The target is acylphosphatase from Candidatus Beckwithbacteria bacterium.

Target sequence: MKKHLNITITGRVQGVGFRFFVKSLATKFNLSGFVKNQINGSVYLEIEGDTPNIEEFLVKIKQGPRNAKVQDFKIEEVKIKNFASFEILR

Starting nanobody, numbered sequentially along the chain: EVQLVESGGGLVQPGGSLRLSCTASGMISGFNPFGWYRQAPGNQRELAATILGSSVIIYADSVKGRFTISRDKNTVYLQMNSLKPEDTAVYYCHLLDLGPGGELARYWGQGTQVTVSS

Here is the predicted structure of the unmutated complex.
């Protein structure tokens, strides 16, 4: 069924097109939520959707865009918030 | 190529317990989704439990509190307690990885029957 994950991605992940990459994948896998850069250099996102789509998304996000180096993920499951779309935040 | 070998299914009375195991042959990372789907007769395959990344576990709502998934390297386990007739299904080990070209690579085990009946 539908699940909500909060995800923090660390590594060389800012300034490399990562947020656009995340939005493209979220759209492809029918996920809603948002993605933003954090002051500490990480990328933070929240996604909602069916678990099979989330699994595919996570596998692809580990690859990252061309110039990114994903080092680690911190993932937390939380209560559904019912996002209407997927957005890049500042 | 990854192959998944399952074991541990069987027939059990309501309230009983079973433990499934699945071992992946070949190289896998610890960040790949690795877990269990199940399919009852006439239904689509649905998630039972999966381990995402190093520590995040997702359960289907219908099994929360009764099933426990765990992983030791290339082997994933599903401890099924307080079994109910609605848990009757073929249970499939599931692994999702990336192929050499960055494409999604999905693997299924052969399936193991779990039957909960008086």
């Amino acid at each position: 069924m539908k699940k909500h994950l909060n995800i923090t991605i660390t590594g060389r992940v800012q300034g490399v097109g990562f947020r656009f990459f995340v939005k493209s994948l979220a759209t492809k896998f029918n996920l809603s939520g948002f993605v933003k850069n954090q002051i500490n250099g990480s990328v933070y996102l929240e996604i909602e959707g069916d678990t099979p789509n989330i699994e595919e998304f996570l596998v692809k996000i580990k690859q990252g865009p061309r110039n990114a180096k994903v080092q680690d993920f911190k993932i937390e499951e939380v209560k559904i918030k019912n996002f209407a779309s997927f957005e890049i935040l500042r | 190529e990854v192959q998944l070998v399952e074991s541990g299914g069987g027939l059990v009375q309501p309230g009983g317990s079973l433990r499934l195991s699945c071992t992946a042959s070949g190289m896998i990372s610890g960040f790949n989704p690795f877990g269990w789907y199940r399919q009852a007769p006439g239904n689509q395959r649905e998630l039972a439990a999966t381990i995402l990344g190093s520590s995040v576990i997702i359960y289907a709502d219908s099994v929360k509190g009764r099933f426990t998934i765990s992983r030791d390297k290339n082997t994933v386990y599903l401890q099924m307690n307080s079994l109910k007739p609605e848990d009757t299904a073929v249970y499939y080990c599931h692994l999702l990885d990336l192929g050499p070209g960055g494409e999604l690579a999905r693997y299924w085990g052969q399936g193991t029957q779990v039957t909960v009946s008086s």

All structures and effects on binding are a prediction model's presumably reasonable guesses, not measured results.

Trial 1 makes V56M and I58R in the binder's CDR2, where V56 rests on target I75 and I58 on target K3 and E77. Against the starting template, the pair is predicted to give a poorer binder. M56 moves to target L5, while R58 meets target T51 and forms a salt bridge with E55. R58 may be displacing binder Y37 and L47, which lose their contacts with that patch.

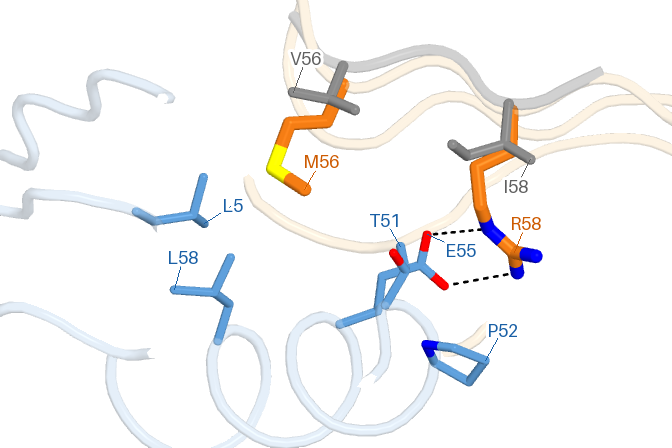
I58R and V56M near target L5, T51 and E55, with old side chains in gray, new ones in orange and target residues in blue. Dashes in these pictures mark polar contacts in a single prediction; the text follows the consensus of the predictions, so the two can differ.

Trial 2 pairs L52R with R106Q. Binder L52 lies against target L58, and R106 in CDR3 forms a salt bridge with target E56. In this variant, the predicted interaction is greatly weakened. No reliable pose emerges, but placing a charge on a hydrophobic patch while removing a salt bridge is a plausible cause.

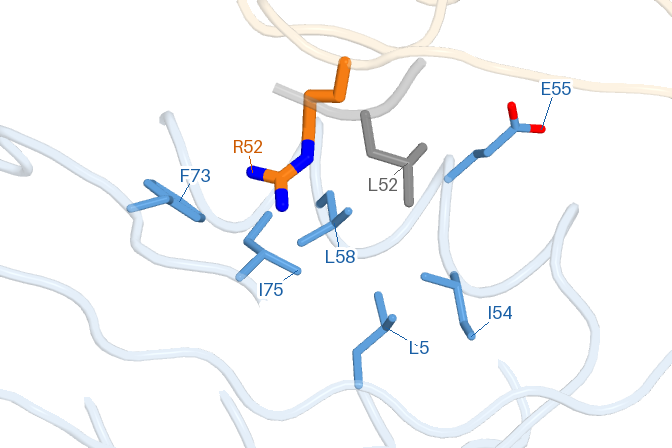
L52R laid onto the template's pose, near target E55, L58 and F73.

Trial 3 makes T50Y and L98W. Binder T50 hydrogen-bonds to target E55, and L98 touches target V59 and Q63. Following these mutations, the binder is expected to bind far more weakly. Its placement is uncertain; the large rings may not fit against the target's helix.

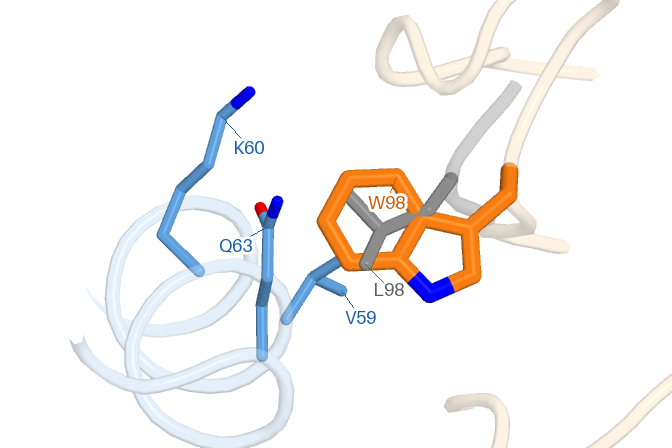
L98W beside target V59, K60 and Q63.

Trial 4 combines T50Y, L52R and G102H. Binder T50 and L52 contact target E55 and L58, respectively, and the G102 backbone hydrogen-bonds to target K60. The set likely makes a much looser binder than the template. No dependable pose is found, as in the earlier variants carrying T50Y or L52R, so G102H need not be the cause.

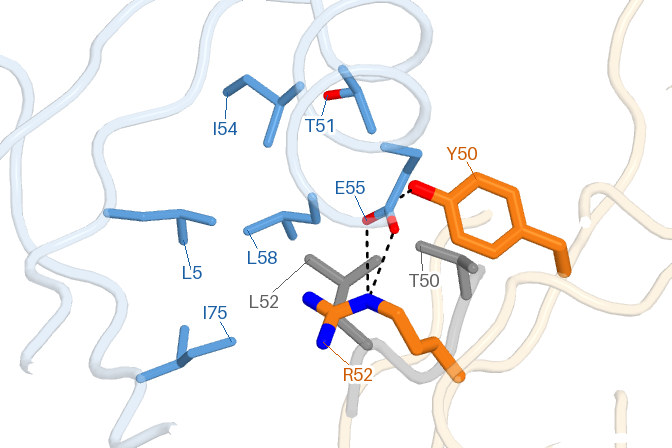
L52R and T50Y near target T51, E55 and L58.

Trial 5 makes F31S, N32Q and R106N. In the binder's CDR1, F31 leans on target K62 and N32 hydrogen-bonds to it, while R106 pairs with target E56. The mutations are predicted to render the binder less potent at binding. S31 still holds target K62, but Q32 has no lasting contact and N106 only grazes target E56. The lost hydrogen bond and salt bridge may both matter.

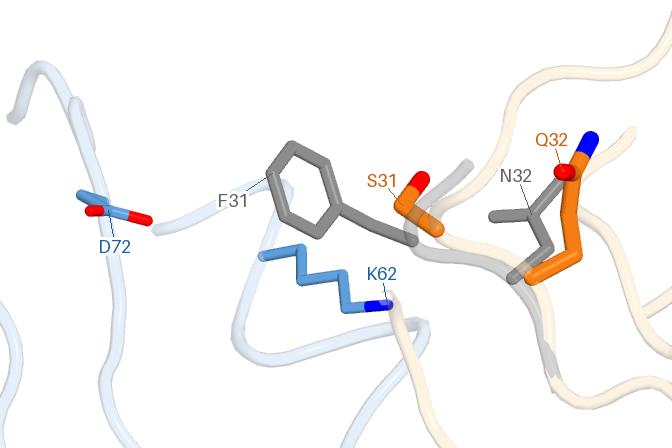
F31S and N32Q near target K62 and D72.

Trial 6 makes G102E and L104Q. The binder's G102 backbone bonds to target K60, and L104 sits among target F29, E56, V59 and K60. Against the template, the prediction is a poorer binder. E102 lets go of the target, while Q104 bonds to the backbone of target E56 but loses F29. A polar amide may be a poor substitute for leucine beside that ring.

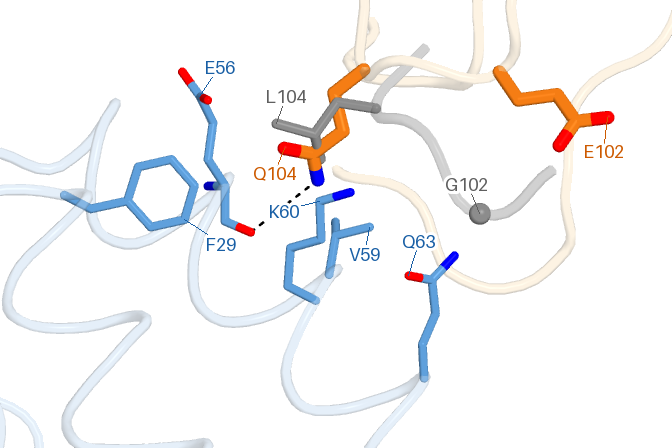
L104Q and G102E near target F29, E56 and K60.

Trial 7 makes G30S and I58L. Binder G30 has no stable target contact, and I58 touches target K3 and E77. In this variant, the computed interaction is roughly preserved, and the template stays. S30 remains free and L58 keeps target E77, suggesting that position 58 accepts a similar aliphatic side chain.

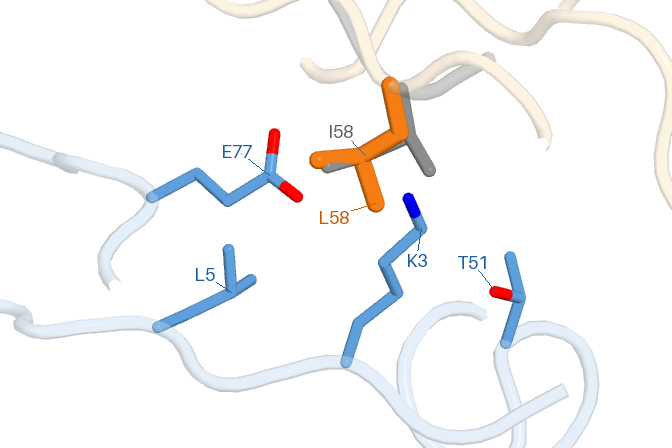
I58L near target K3, L5 and E77.

Trial 8 combines L52N, D97E and L98I. Binder L52 touches target L58, D97 grazes target V59, and L98 meets target V59 and Q63. Following these mutations, modelled binding is much weaker. N52 hydrogen-bonds to target K62, E97 finds no steady partner, and I98 keeps only target V59. New polar contacts apparently cannot repay the packing lost here and at binder Y37, T50 and I58.

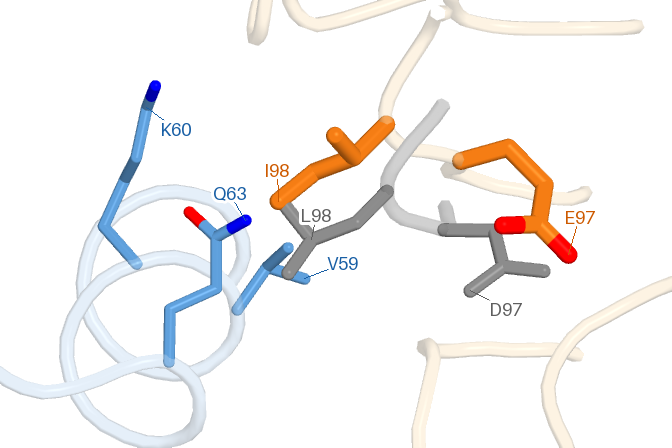
L98I and D97E beside target V59, K60 and Q63.

Trial 9 makes L52I and R106L, at binder positions that touch target L58 and pair with target E56, respectively. The two likely make the binder looser than the template. I52 only brushes target E55 and L58, and L106 leaves the interface. Thinner packing and the missing charge probably outweigh a new salt bridge from binder K64 to target E77.

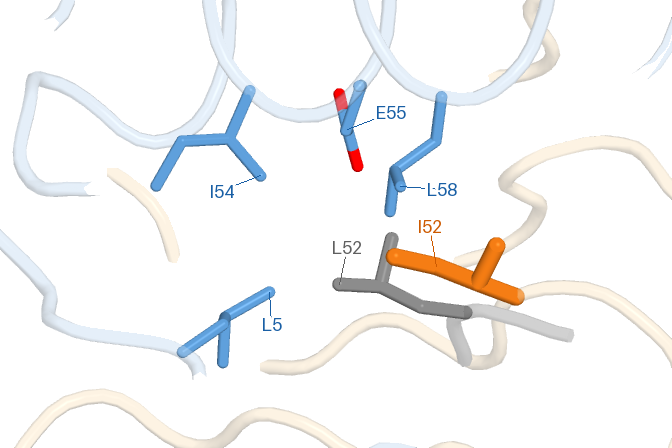
L52I near target E55 and L58.

Trial 10 makes N32D and L98I. Binder N32 hydrogen-bonds to target K62, and L98 lies on target V59 and Q63. The pair is predicted to render the binder less potent at binding. D32 gains a salt bridge with target K62 and I98 adds target K60, so the contacts do not explain the result.

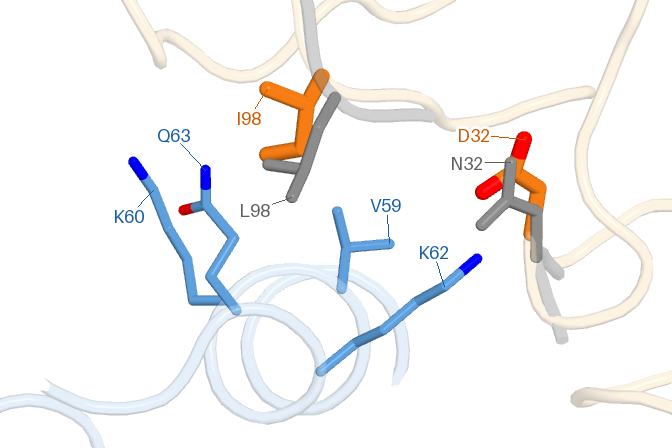
L98I and N32D near target V59, K60, K62 and Q63.

Trial 11 combines P33A, L52F and I58L. Binder P33 touches target E55 and V59, L52 touches target L58, and I58 touches target K3 and E77. Against the template, the set is predicted to give a better binder, and it becomes the new template. F52 spreads across target E55, L58 and V59 as A33 recedes, and binder L58 moves to target L5. The ring plausibly covers the helix more fully, perhaps using room left by alanine, though no mutation is tested alone.

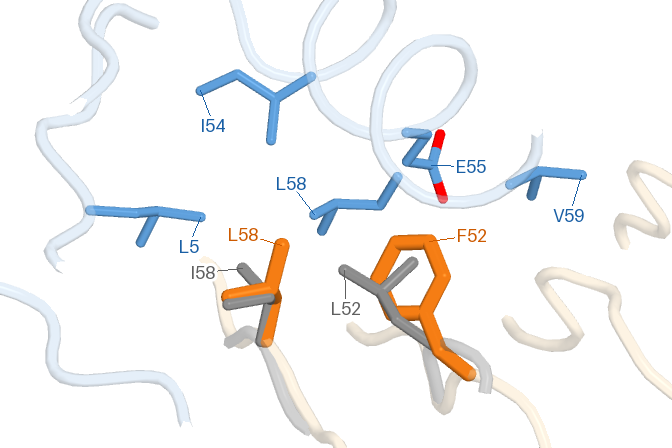
L52F and I58L near target L5, E55, L58 and V59, with the old binder laid onto the new pose.

Trial 12 makes V56I, L104E and R106Y. Binder V56 touches target I75, L104 lies among target F29, E56, V59 and K60, and R106 pairs with that same E56. In this variant, the predicted interaction is greatly weakened. No trustworthy pose results. E104 may repel target E56 just as the compensating arginine disappears.

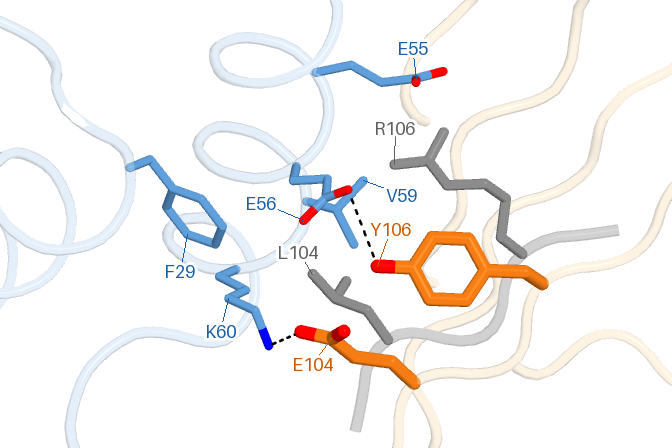
L104E and R106Y near target F29, E55 and E56.

Trial 13 makes F31Y, G102S and L104I. Binder F31 rests on target K62, the G102 backbone bonds to target K60, and L104 occupies the patch beside target F29. Following these mutations, the binder is expected to bind far more weakly. The pose shifts: Y31 reaches target F73 and I75, S102 skims target K62, and I104 meets target V59, K62 and Q63. Losing CDR3's hold on target F29 and K60 may let the binder slide.

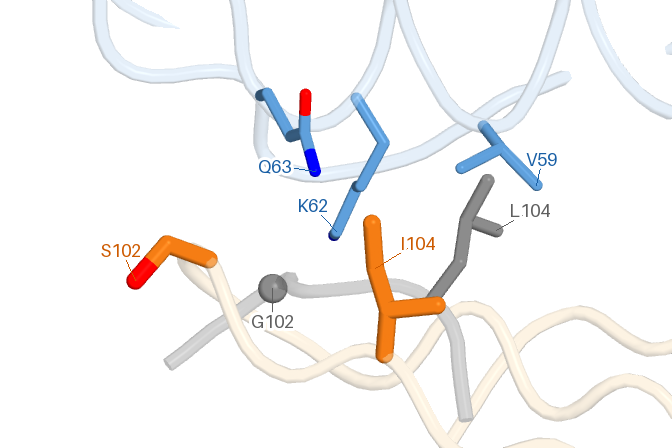
L104I and G102S near target V59, K62 and Q63, with the old binder laid onto the new pose.

Trial 14 makes A33F and F52Y. Binder A33 lightly touches target E55 and V59, while F52 covers both and target L58. The pair likely makes a looser binder than the template. F33 takes over that patch, and Y52 extends to target F73 and I75, bonding to the backbone of target L58. Binder T50 loses its hydrogen bond to target E55, possibly because the rings crowd the site.

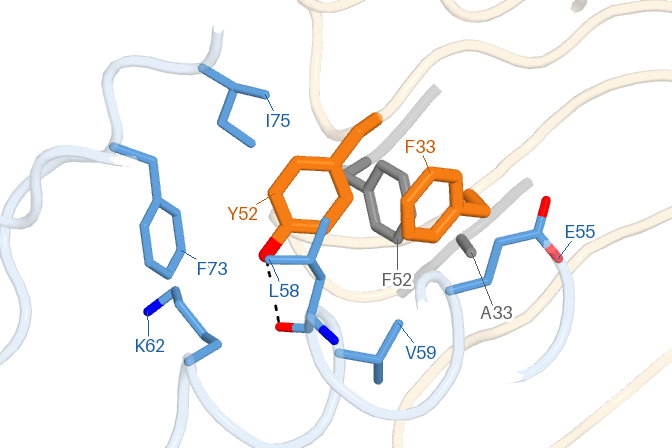
F52Y and A33F near target E55, L58, F73 and I75.

Trial 15 makes L98G and P100R in CDR3. In this template, L98 touches only target V59, and P100 has no steady partner. The mutations are predicted to render the binder more potent at binding, and both are carried forward. The backbones of binder G98 and G99 now hydrogen-bond to target Q63, and binder L58 gains target I75. Glycine may let the loop settle closer, although R100, itself without a stable contact, could also shape it.

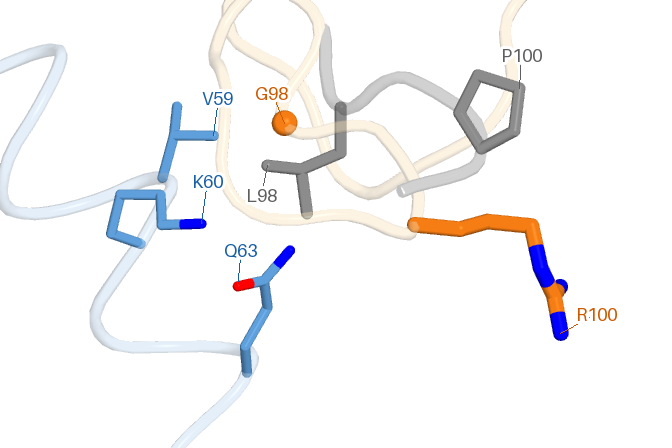
L98G and P100R near target V59, K60 and Q63.

Trial 16 makes I57T and G102D. Binder I57 grazes target I75, and the G102 backbone bonds to target K60. Against the template, the prediction is a better binder, so both mutations are kept. T57 and D102 only brush those same partners, but the backbones of binder G98 and E103 now bond to target K60, and L104 trades target V59 for F29. The gain may come from a rearranged loop, perhaps helped by negative charge near the lysine.

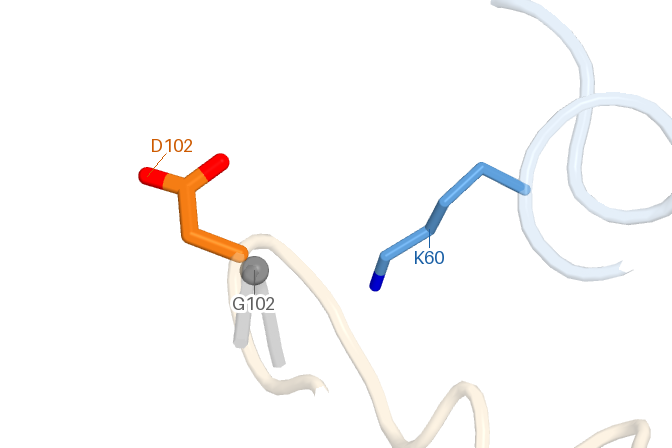
G102D beside target K60.

Trial 17 makes L96M and R106K. Binder L96 lies on target E55, E56 and V59, while R106 now forms salt bridges with both glutamates and bonds to the backbone of target P52. In this variant, the computed interaction is weakened. M96 keeps the same neighbors, but K106 holds only target E56, and binder F52 and L104 lose target F73 and F29, respectively. Lysine probably cannot reproduce the network made by arginine's broad guanidinium group.

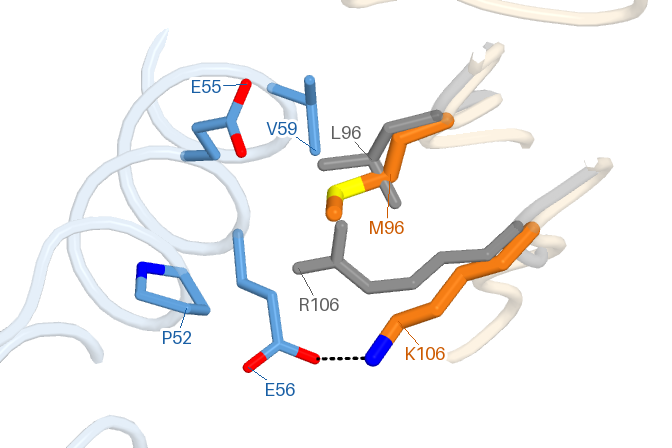
L96M and R106K near target P52, E55, E56 and V59.

Trial 18 makes F31D and V56L. Binder F31 now touches target V59, K62 and F73, and V56 touches target F73 and I75. Following these mutations, the binder is expected to bind more weakly. D31 keeps only target K62, and L56 only target I75. Binder F52 also parts from target F73, suggesting that the hydrophobic cluster around that ring comes apart.

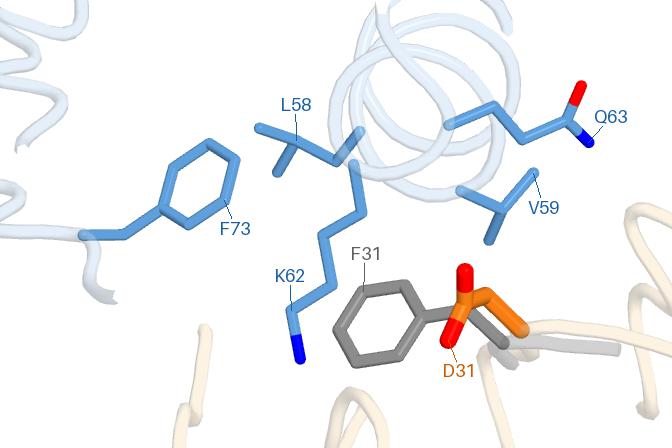
F31D near target V59, K62 and F73.

Trial 19 makes T50N and G98H. Binder T50 hydrogen-bonds to target E55, and the G98 backbone to target K60 and Q63. The pair likely leaves the binder looser than the template. N50 keeps the bond, but H98 rests on target V59 instead. Binder G101 and E103 also lose their bonds to target K60, though D102 gains one. A side chain at 98 probably disturbs the loop's close fit.

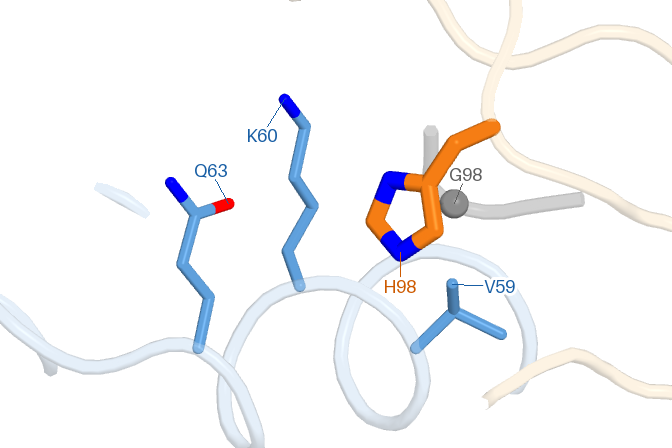
G98H beside target V59, K60 and Q63.

The best design is the template from trial 16, carrying P33A, L52F, I57T, I58L, L98G, P100R and G102D. It is predicted to bind far better than the start, with a confidently modelled interface.

Final sequence: EVQLVESGGGLVQPGGSLRLSCTASGMISGFNAFGWYRQAPGNQRELAATIFGSSVTLYADSVKGRFTISRDKNTVYLQMNSLKPEDTAVYYCHLLDGGRGDELARYWGQGTQVTVSS

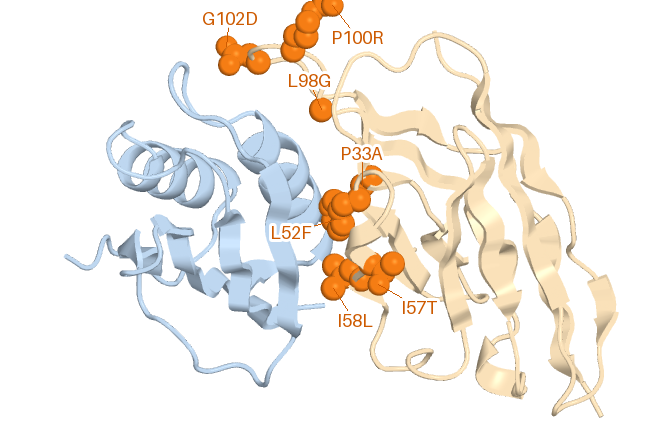
The final complex, with the target in pale blue, the binder in pale orange and side chains that differ from the start as orange spheres.

The predictions favor hydrophobic cover over target L58, V59, F73 and I75, supplied by phenylalanines at binder 31 and 52, valine at 56 and leucines at 58 and 96, with a small residue at 33. Binder L104 extends this cover to target F29. For the target's acidic E55 and E56, they favor arginine at binder 106, with Y37 and T50 adding hydrogen bonds to target E55. Glycine at binder 98 appears to help the CDR3 backbone bond to target K60 and Q63. At the edge, binder D61 and K64 pair with target K3 and E77, respectively.

The predictions disfavor polar or charged residues at binder 52 and 104, bulk at 50 and 98, rings at both 33 and 52, arginine at 58, and every tested replacement of F31, V56, L104 or R106. Because mutations always come in groups, these preferences for single positions remain inferences.